The target is the viral histone-like protein from Mycoplasma suis, possibly just one domain of it.

Target sequence: MKISGETGLTKDQIDSVLKAYQAITIAEMKEQGEVNVLEIGKIKISRRPERKGVNFMTKEPMVIPAANVAKFSFSKKLKEAASESKLPAAKK

Starting minibinder: GNSSSSEEEALEILIGTLIRHAIFAWLAIQAKKAGNEKLYDALKDLLEDMKKDVKKKFPNMPQAFDAIENMDEMMDLVN

Here is the predicted structure of the unmutated complex.
């Protein structure tokens, strides 16, 4: 993982921190139904109705049953940052 | 156990994946802004690998379809 070179941490230390953050966030999600992820957004559980899809392995059409699903919603900060990164379109 | 327990385990894995994907997507955006093309390209590869892993682990799970759509939305912001 390239992040370790930027932080001075080992790959194992970075993985451990991320896994701990995940566990804490999942625990809060179970209690609250939603949780903030740093300042980059919010993740929450919602109900999706039955719909059509395609099996990822067989590629055949299938019905996707209604289910509780998780969705990450972006913060304004992340959307603004992404918009700025798209303006320099000369990199091809 | 039962299918409810199996679905709960899968949902927890997908939540964790979405959290990591969002963090790495944020980092990719920052690397692009900083002109760090090497880090940006590495993070894009990581994000794509995470999506492939979800498809492989959960080929027909309802929660995975929404997770993949959400990951694709994040990649649109990264690209």
């Amino acid at each position: 993982m390239k992040i370790s070179g930027e932080t001075g941490l080992t790959k194992d230390q970075i993985d451990s921190v991320l896994k701990a953050y995940q566990a804490i966030t999942i625990a809060e999600m179970k209690e609250q139904g939603e949780v903030n992820v740093l300042e980059i957004g919010k993740i929450k559980i919602s109900r999706r109705p039955e719909r059509k899809g395609v099996n990822f392995m067989t590629k055949e059409p299938m019905v996707i049953p209604a289910a509780n699903v998780a969705k990450f919603s972006f913060s304004k900060k992340l959307k603004e940052a992404a918009s700025e990164s798209k303006l320099p379109a000369a990199k091809k | 156990g039962n299918s409810s327990s199996s679905e709960e385990e899968a949902l927890e894995i997908l939540i964790g994946t979405l959290i990591r994907h969002a963090i790495f997507a944020w980092l990719a955006i920052q690397a692009k802004k900083a002109g760090n093309e090497k880090l940006y390209d590495a993070l894009k590869d990581l994000l794509e690998d995470m999506k492939k892993d979800v498809k492989k682990k959960f080929p027909n799970m309802p929660q995975a379809f929404d997770a993949i759509e959400n990951m694709d939305e994040m990649m649109d912001l990264v690209n």

All structures and binding outcomes here are computed predictions, not measurements.

## Round 1: Trp26Gly/Phe65Tyr

Trp26, in the binder's first helix, lies against the target's Ile40, Lys77, Leu78 and Ala81. Phe65, in the third helix, sits among target Val54, Phe56, Met62 and Ile64. With both replaced, the modelled interaction gets stronger than in the starting design, and this variant becomes the baseline.

Gly26 only grazes target Phe74 and Leu78. Tyr65 keeps most of the aromatic packing, trades Val54 for Asn55 and hydrogen-bonds to the backbone of Phe56. Binder Arg20 also gains a salt bridge with target Asp15. The new polar contacts may help, as may removing a bulky ring, but the two replacements cannot be credited separately.

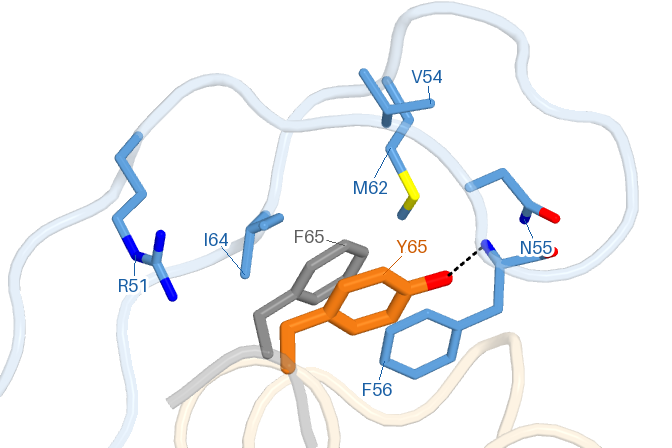
Phe65Tyr beside target Asn55, Phe56, Met62 and Ile64, with the old side chain gray, the new one orange and target residues blue. Only one of the repeated predictions is pictured each time, with dashes for its possible hydrogen bonds; the text goes by what most predictions agree on, which may be fewer bonds.

## Round 2: Met75Gln/Asn79Gln

Met75, in the binder's third helix, has no lasting contact with the target, while the terminal Asn79 rests on target Ala90. The pair of replacements is predicted to weaken binding and is dropped.

Gln75 stays off the target, and Gln79 only brushes Ala90. Elsewhere, binder Arg20 leaves target Leu18 and comes near the like-charged Lys19. The effect may be indirect, perhaps because the methionine supports the binder's own packing.

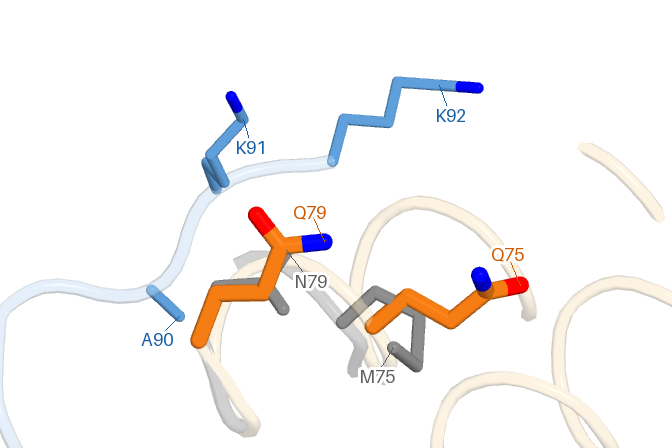
Asn79Gln and Met75Gln, shown with target Ala90, Lys91 and Lys92.

## Round 3: Ile23Val

Ile23, in the binder's first helix, fits against target Tyr21, Val37 and Leu38. Shortening it by one carbon gives a weaker modelled interaction, so isoleucine stays.

Val23 contacts target Leu18 and Ile40 instead. Both side chains are branched and hydrophobic, which suggests that this patch needs the reach of isoleucine as well as its chemistry.

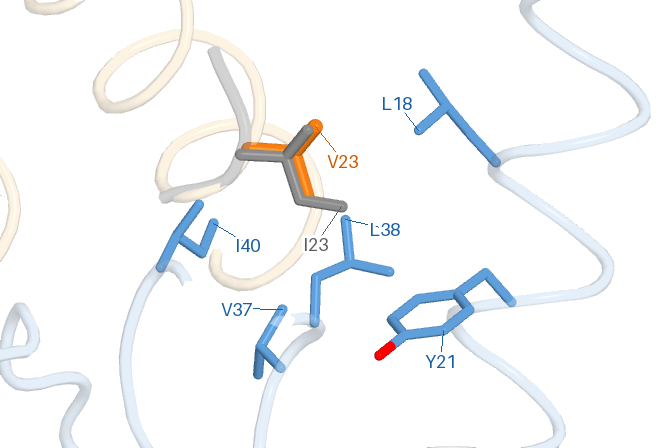
Ile23Val among target Leu18, Tyr21, Val37, Leu38 and Ile40.

## Round 4: Asn79Gln

The binder's terminal Asn79, which touches target Ala90, is now replaced alone. Predicted binding is essentially unchanged, and the baseline stands.

Gln79 holds no consistent contact, so touching Ala90 seems dispensable. The loss in round 2 therefore probably comes from Met75Gln, or from the combination.

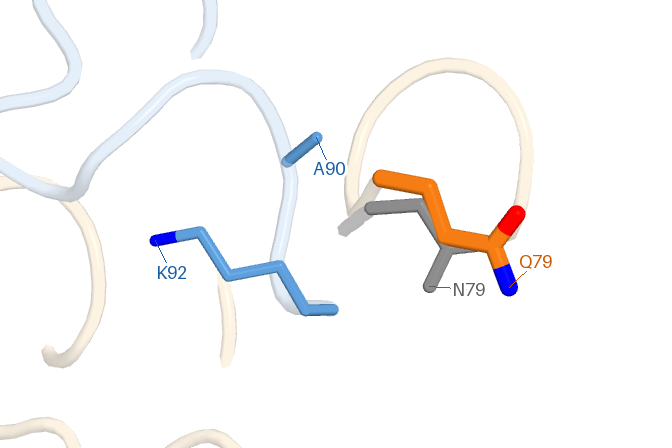
Asn79Gln near target Ala90 and Lys92.

## Round 5: Lys32Val/Ala42Ile

Binder Lys32, in the first helix, leans on target Ser85 and Leu87. Ala42, in the second helix, does not engage the target. Together the replacements weaken the modelled interaction, and neither is kept.

Val32 touches the same residues as the lysine and Ile42 remains uninvolved, so the contacts do not explain the loss. Both new side chains branch close to the backbone and suit a helix less well than those they replace, which could contribute.

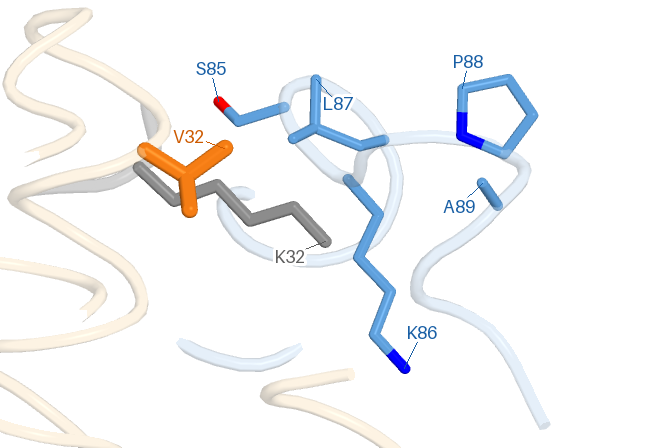
Lys32Val beside the target stretch from Ser85 to Ala89.

## Round 6: Met74Trp

Met74, in the binder's third helix, lies against Phe72 and Phe74 on a target strand. Tryptophan here is predicted to weaken binding sharply, and methionine is retained.

Trp74 keeps both phenylalanines, adds Ser73 and hydrogen-bonds to the Phe72 backbone. However, binder Glu73 loses its salt bridge with target Lys71, and binder Arg20 leaves target Leu18. A large, rigid ring probably disturbs the surrounding fit where a flexible methionine can adapt.

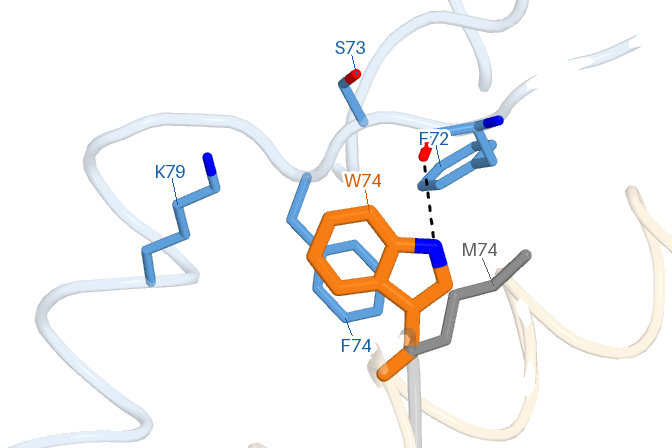
Met74Trp with target Phe72, Ser73, Phe74 and Lys79.

## Round 7: Ile29Met

Binder Ile29, in the first helix, nestles among target Phe74, Leu78, Ala81 and Ala82. The modelled interaction gets weaker with methionine, so the baseline holds.

Met29 reaches Phe74 and Leu78 but neither alanine. Binder Leu77 also loses target Ala82, and binder Glu69 loses its salt bridge with target Arg48. A compact, branched side chain appears to fill this site better than a long, flexible one.

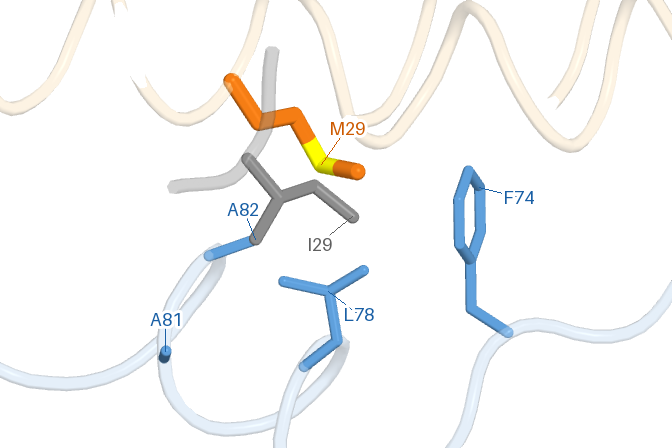
Ile29Met against target Phe74, Leu78, Ala81 and Ala82.

## Round 8: Glu12Asp

Glu12, early in the binder's first helix, forms a salt bridge with Lys30 on a target helix. The shorter acid is predicted to strengthen binding, and Asp12 enters the baseline.

The salt bridge persists and no new contact appears to account for the gain. Aspartate may simply hold the same charge in place with less side-chain motion.

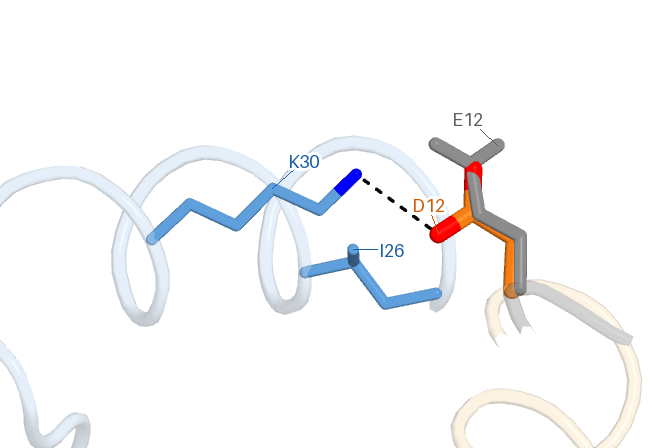
Glu12Asp near target Ile26 and Lys30.

## Round 9: Arg20Leu/Asn70Asp

Arg20, in the binder's first helix, pairs with target Asp15, hydrogen-bonds to Gln22 and lies along Leu18 and Gln22. Binder Asn70, in the third helix, contacts target Lys71 and Phe72 and hydrogen-bonds to the latter's backbone. The modelled interaction becomes much weaker, and both replacements are discarded.

Leu20 preserves the packing but cannot make arginine's polar bonds. Asp70 keeps the asparagine's contacts and adds a salt bridge with Lys71. Losing arginine is the likelier cause, although neither replacement is tested alone.

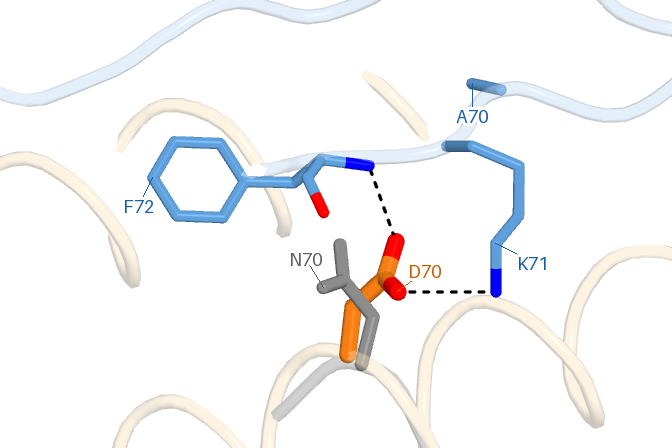
Asn70Asp beside target Ala70, Lys71 and Phe72.

## Round 10: Asp66Glu

Asp66, in the binder's third helix, forms salt bridges with target Arg48 and Arg51 and rests against Arg48 and Val69. Lengthening the acid is predicted to weaken binding, so aspartate remains.

Glu66 keeps the packing and the bridge to Arg48 but loses Arg51. The extra methylene probably moves the carboxylate away from the spot where it can serve both arginines.

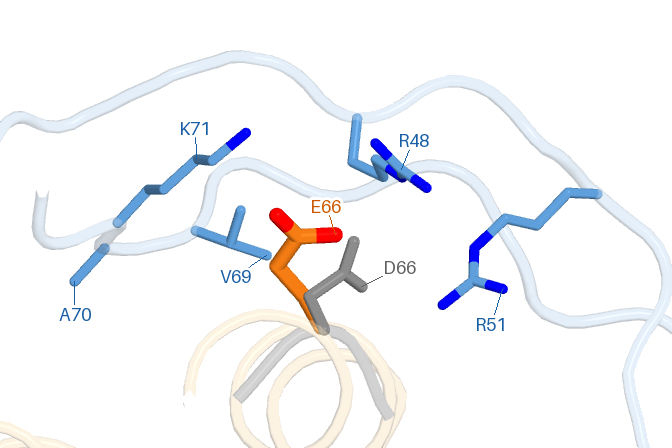
Asp66Glu with target Arg48, Arg51 and Val69.

## Round 11: Lys33Ala/Ala67Ile

Binder Lys33, in the first helix, touches target Ala81, while binder Ala67, in the third, has no stable target contact. This pair makes the modelled interaction stronger, and both replacements join the baseline.

Ala33 is out of contact, and Ile67 only skims target Ala70. Binder Ile19 gains target Tyr21, while binder Ile15 loses Ala70. These shifts offer no clear explanation. Removing a positive charge near a lysine-rich target might help, as might better packing within the binder, but neither replacement is isolated.

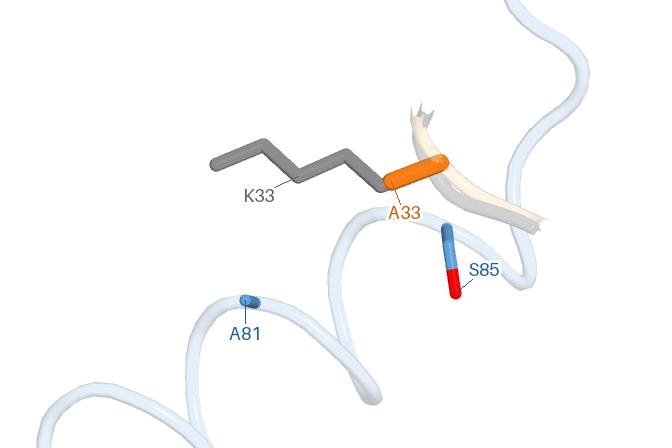
Lys33Ala near target Ala81 and Ser85.

## Round 12: Ile15Phe

Ile15, in the binder's first helix, sits on Ile26 and Met29 of a target helix. Phenylalanine leaves predicted binding about level, and isoleucine is kept.

Phe15 retains both contacts and extends to target Ala70. Target Ile43 gains a contact from binder Leu18 but loses one from binder Ile19. The site seems to accept a larger hydrophobic group without rewarding it.

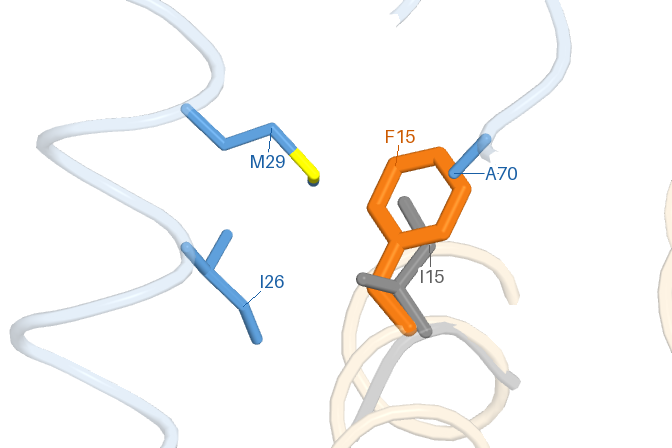
Ile15Phe against target Ile26, Met29 and Ala70.

## Round 13: Leu11Glu/Ala22Gly

Both positions lie in the binder's first helix, where Leu11 now has no regular target contact and Ala22 rests on target Phe72. A weaker modelled interaction results, and the pair is set aside.

Glu11 does not engage the target either. Gly22 is only marginally in touch with Ile40, Phe72 and Phe74, and binder Ile19 loses target Tyr21. Removing the methyl group may leave a gap and loosen the helix, though Leu11Glu could share the responsibility.

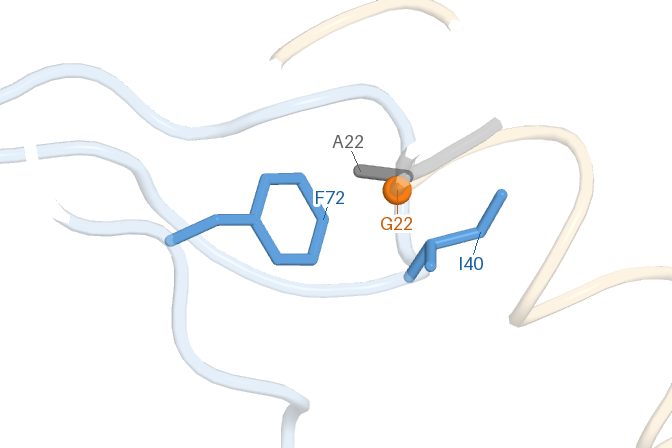
Ala22Gly beside target Ile40 and Phe72.

## Round 14: Ala64Ile/Glu73Arg

In the binder's third helix, Ala64 lightly touches target Phe56, and Glu73 forms a salt bridge with target Lys71. These replacements are predicted to weaken binding and are not carried forward.

Ile64 makes firmer contact with Phe56, but binder Pro59 and Tyr65 lose their contacts with target Asn55. Arg73 gives up the salt bridge and hardly meets Lys71 or Phe72. Either the charge reversal or crowding around Phe56 could explain the result.

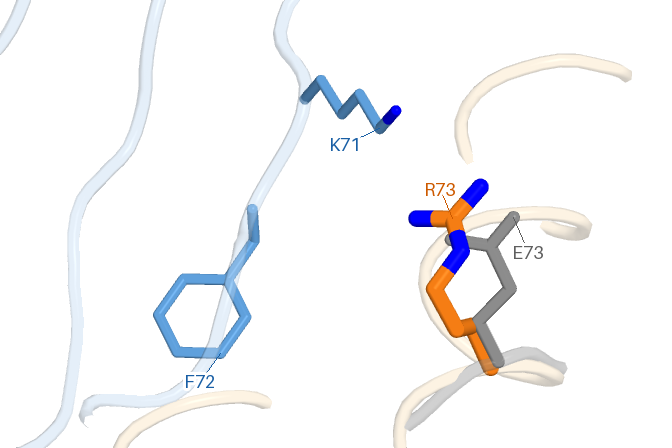
Glu73Arg near target Lys71 and Phe72.

## Round 15: Gly26Gln/Gln63Arg

Binder Gly26, in the first helix, makes only glancing contact with target Phe74 and Leu78. Binder Gln63, in the third, lies on target Ala67. The modelled interaction weakens greatly, leaving the baseline as it is.

Gln26 presses a polar side chain against the hydrophobic Ile40 and Leu78, while Arg63 still touches Ala67. Binder Pro59 loses its hydrogen bond to target Asn55. Together with round 1, this hints that position 26 is best left small, but the added positive charge at 63 may also matter.

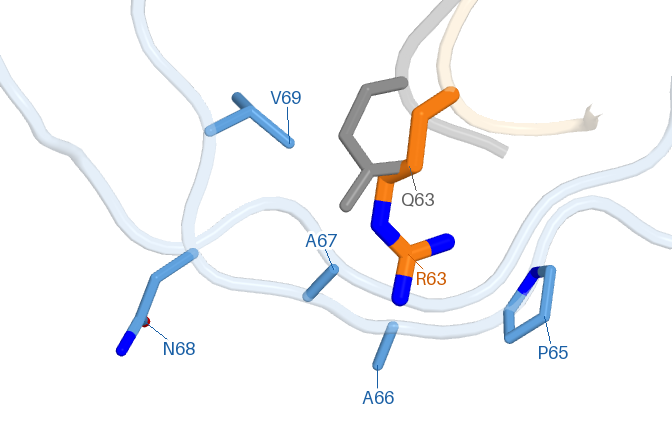
Gln63Arg alongside the target stretch from Pro65 to Val69.

## Round 16: Asp12Tyr/Tyr65Phe

Binder Asp12 pairs with target Lys30. Binder Tyr65 sits among target Asn55, Phe56, Met62 and Ile64 and hydrogen-bonds to the Phe56 backbone. Predicted binding is far weaker with these replacements, and neither is adopted.

The variant has no reliably predicted placement on the target, so its contacts cannot be read. Chemically, it removes both the acid facing Lys30 and the tyrosine hydroxyl. Since the starting design binds in the model with Phe65, that reversion alone seems unlikely to explain so large a loss.

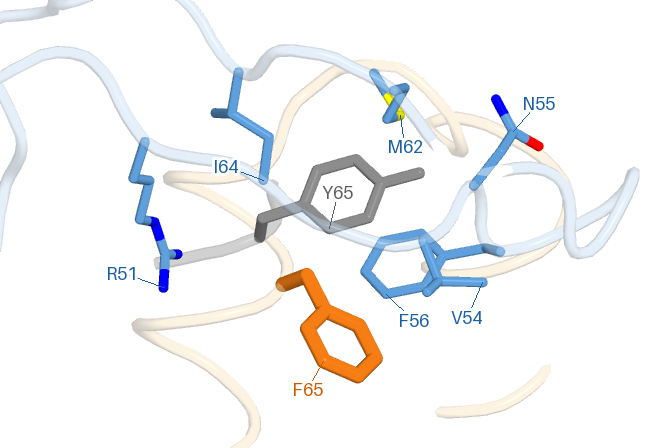
Tyr65Phe, with the variant laid onto the baseline's pose, beside target Asn55, Phe56, Met62 and Ile64.

## Round 17: Gly16Pro/Lys55Arg

Gly16, within the binder's first helix, just brushes target Gln22 and Ile26. Lys55, in the second helix, lies against target Phe56. The modelled interaction gets much weaker, and the baseline is retained.

Pro16 contacts Ile26 and makes a backbone hydrogen bond to Gln22, while Arg55 keeps Phe56. Binder Glu7 gains contacts, including a salt bridge with target Arg47, but binder Ile19 loses target Tyr21. Proline lacks the backbone amide hydrogen a helix needs, so distortion is a plausible cause, though it is not separated from Lys55Arg.

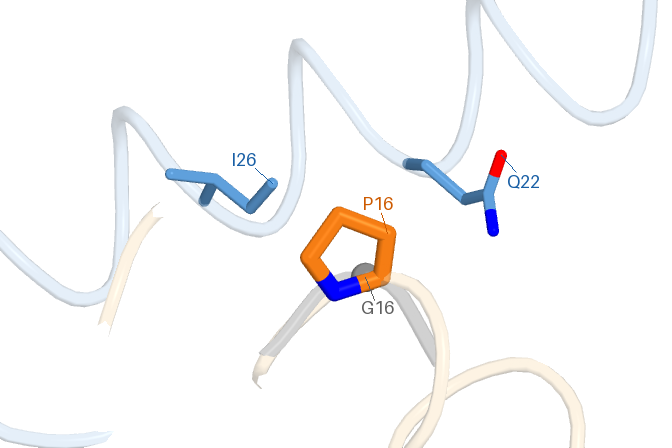
Gly16Pro beside target Gln22 and Ile26.

## The resulting design

The best design is the baseline from round 11, carrying Glu12Asp/Trp26Gly/Lys33Ala/Phe65Tyr/Ala67Ile. It is predicted to bind far more strongly than the starting design, with a confidently modelled interface.

Final sequence: GNSSSSEEEALDILIGTLIRHAIFAGLAIQAKAAGNEKLYDALKDLLEDMKKDVKKKFPNMPQAYDIIENMDEMMDLVN

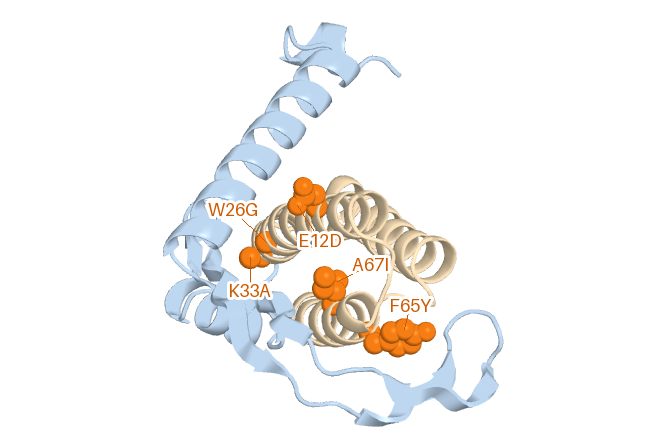
The whole final complex, with the target pale blue, the binder pale orange and side chains that differ from the start as orange spheres.

## What the target wants

The predictions favor closely fitted hydrophobic side chains along the binder's first helix. Ile23 suits target Tyr21, Val37 and Leu38, and Ile29 suits target Phe74, Leu78 and Ala82. Position 15 accepts isoleucine or phenylalanine, and Ile19, never varied, covers the target helix around Tyr21 and Thr25. In the third helix, flexible Met74 suits target Phe72 and Phe74.

They also favor precisely placed charges: aspartate at binder position 12 for target Lys30, and at 66 for target Arg48 and Arg51, where binder Glu69 also pairs. Paired replacements give less direct support to Arg20 facing target Asp15 and Gln22, Glu73 facing target Lys71, Tyr65 at the target's Phe56 loop, and small residues at 22 and 26, namely alanine and glycine.

The models argue against tryptophan at binder position 74, valine at 23, methionine at 29 and glutamate at 66. More tentatively, they disfavor proline within the first helix, glutamine at 26 or 75, and removing the charges that pair with the target. Extra contacts alone are a poor guide, since several variants gain them while predicted binding weakens.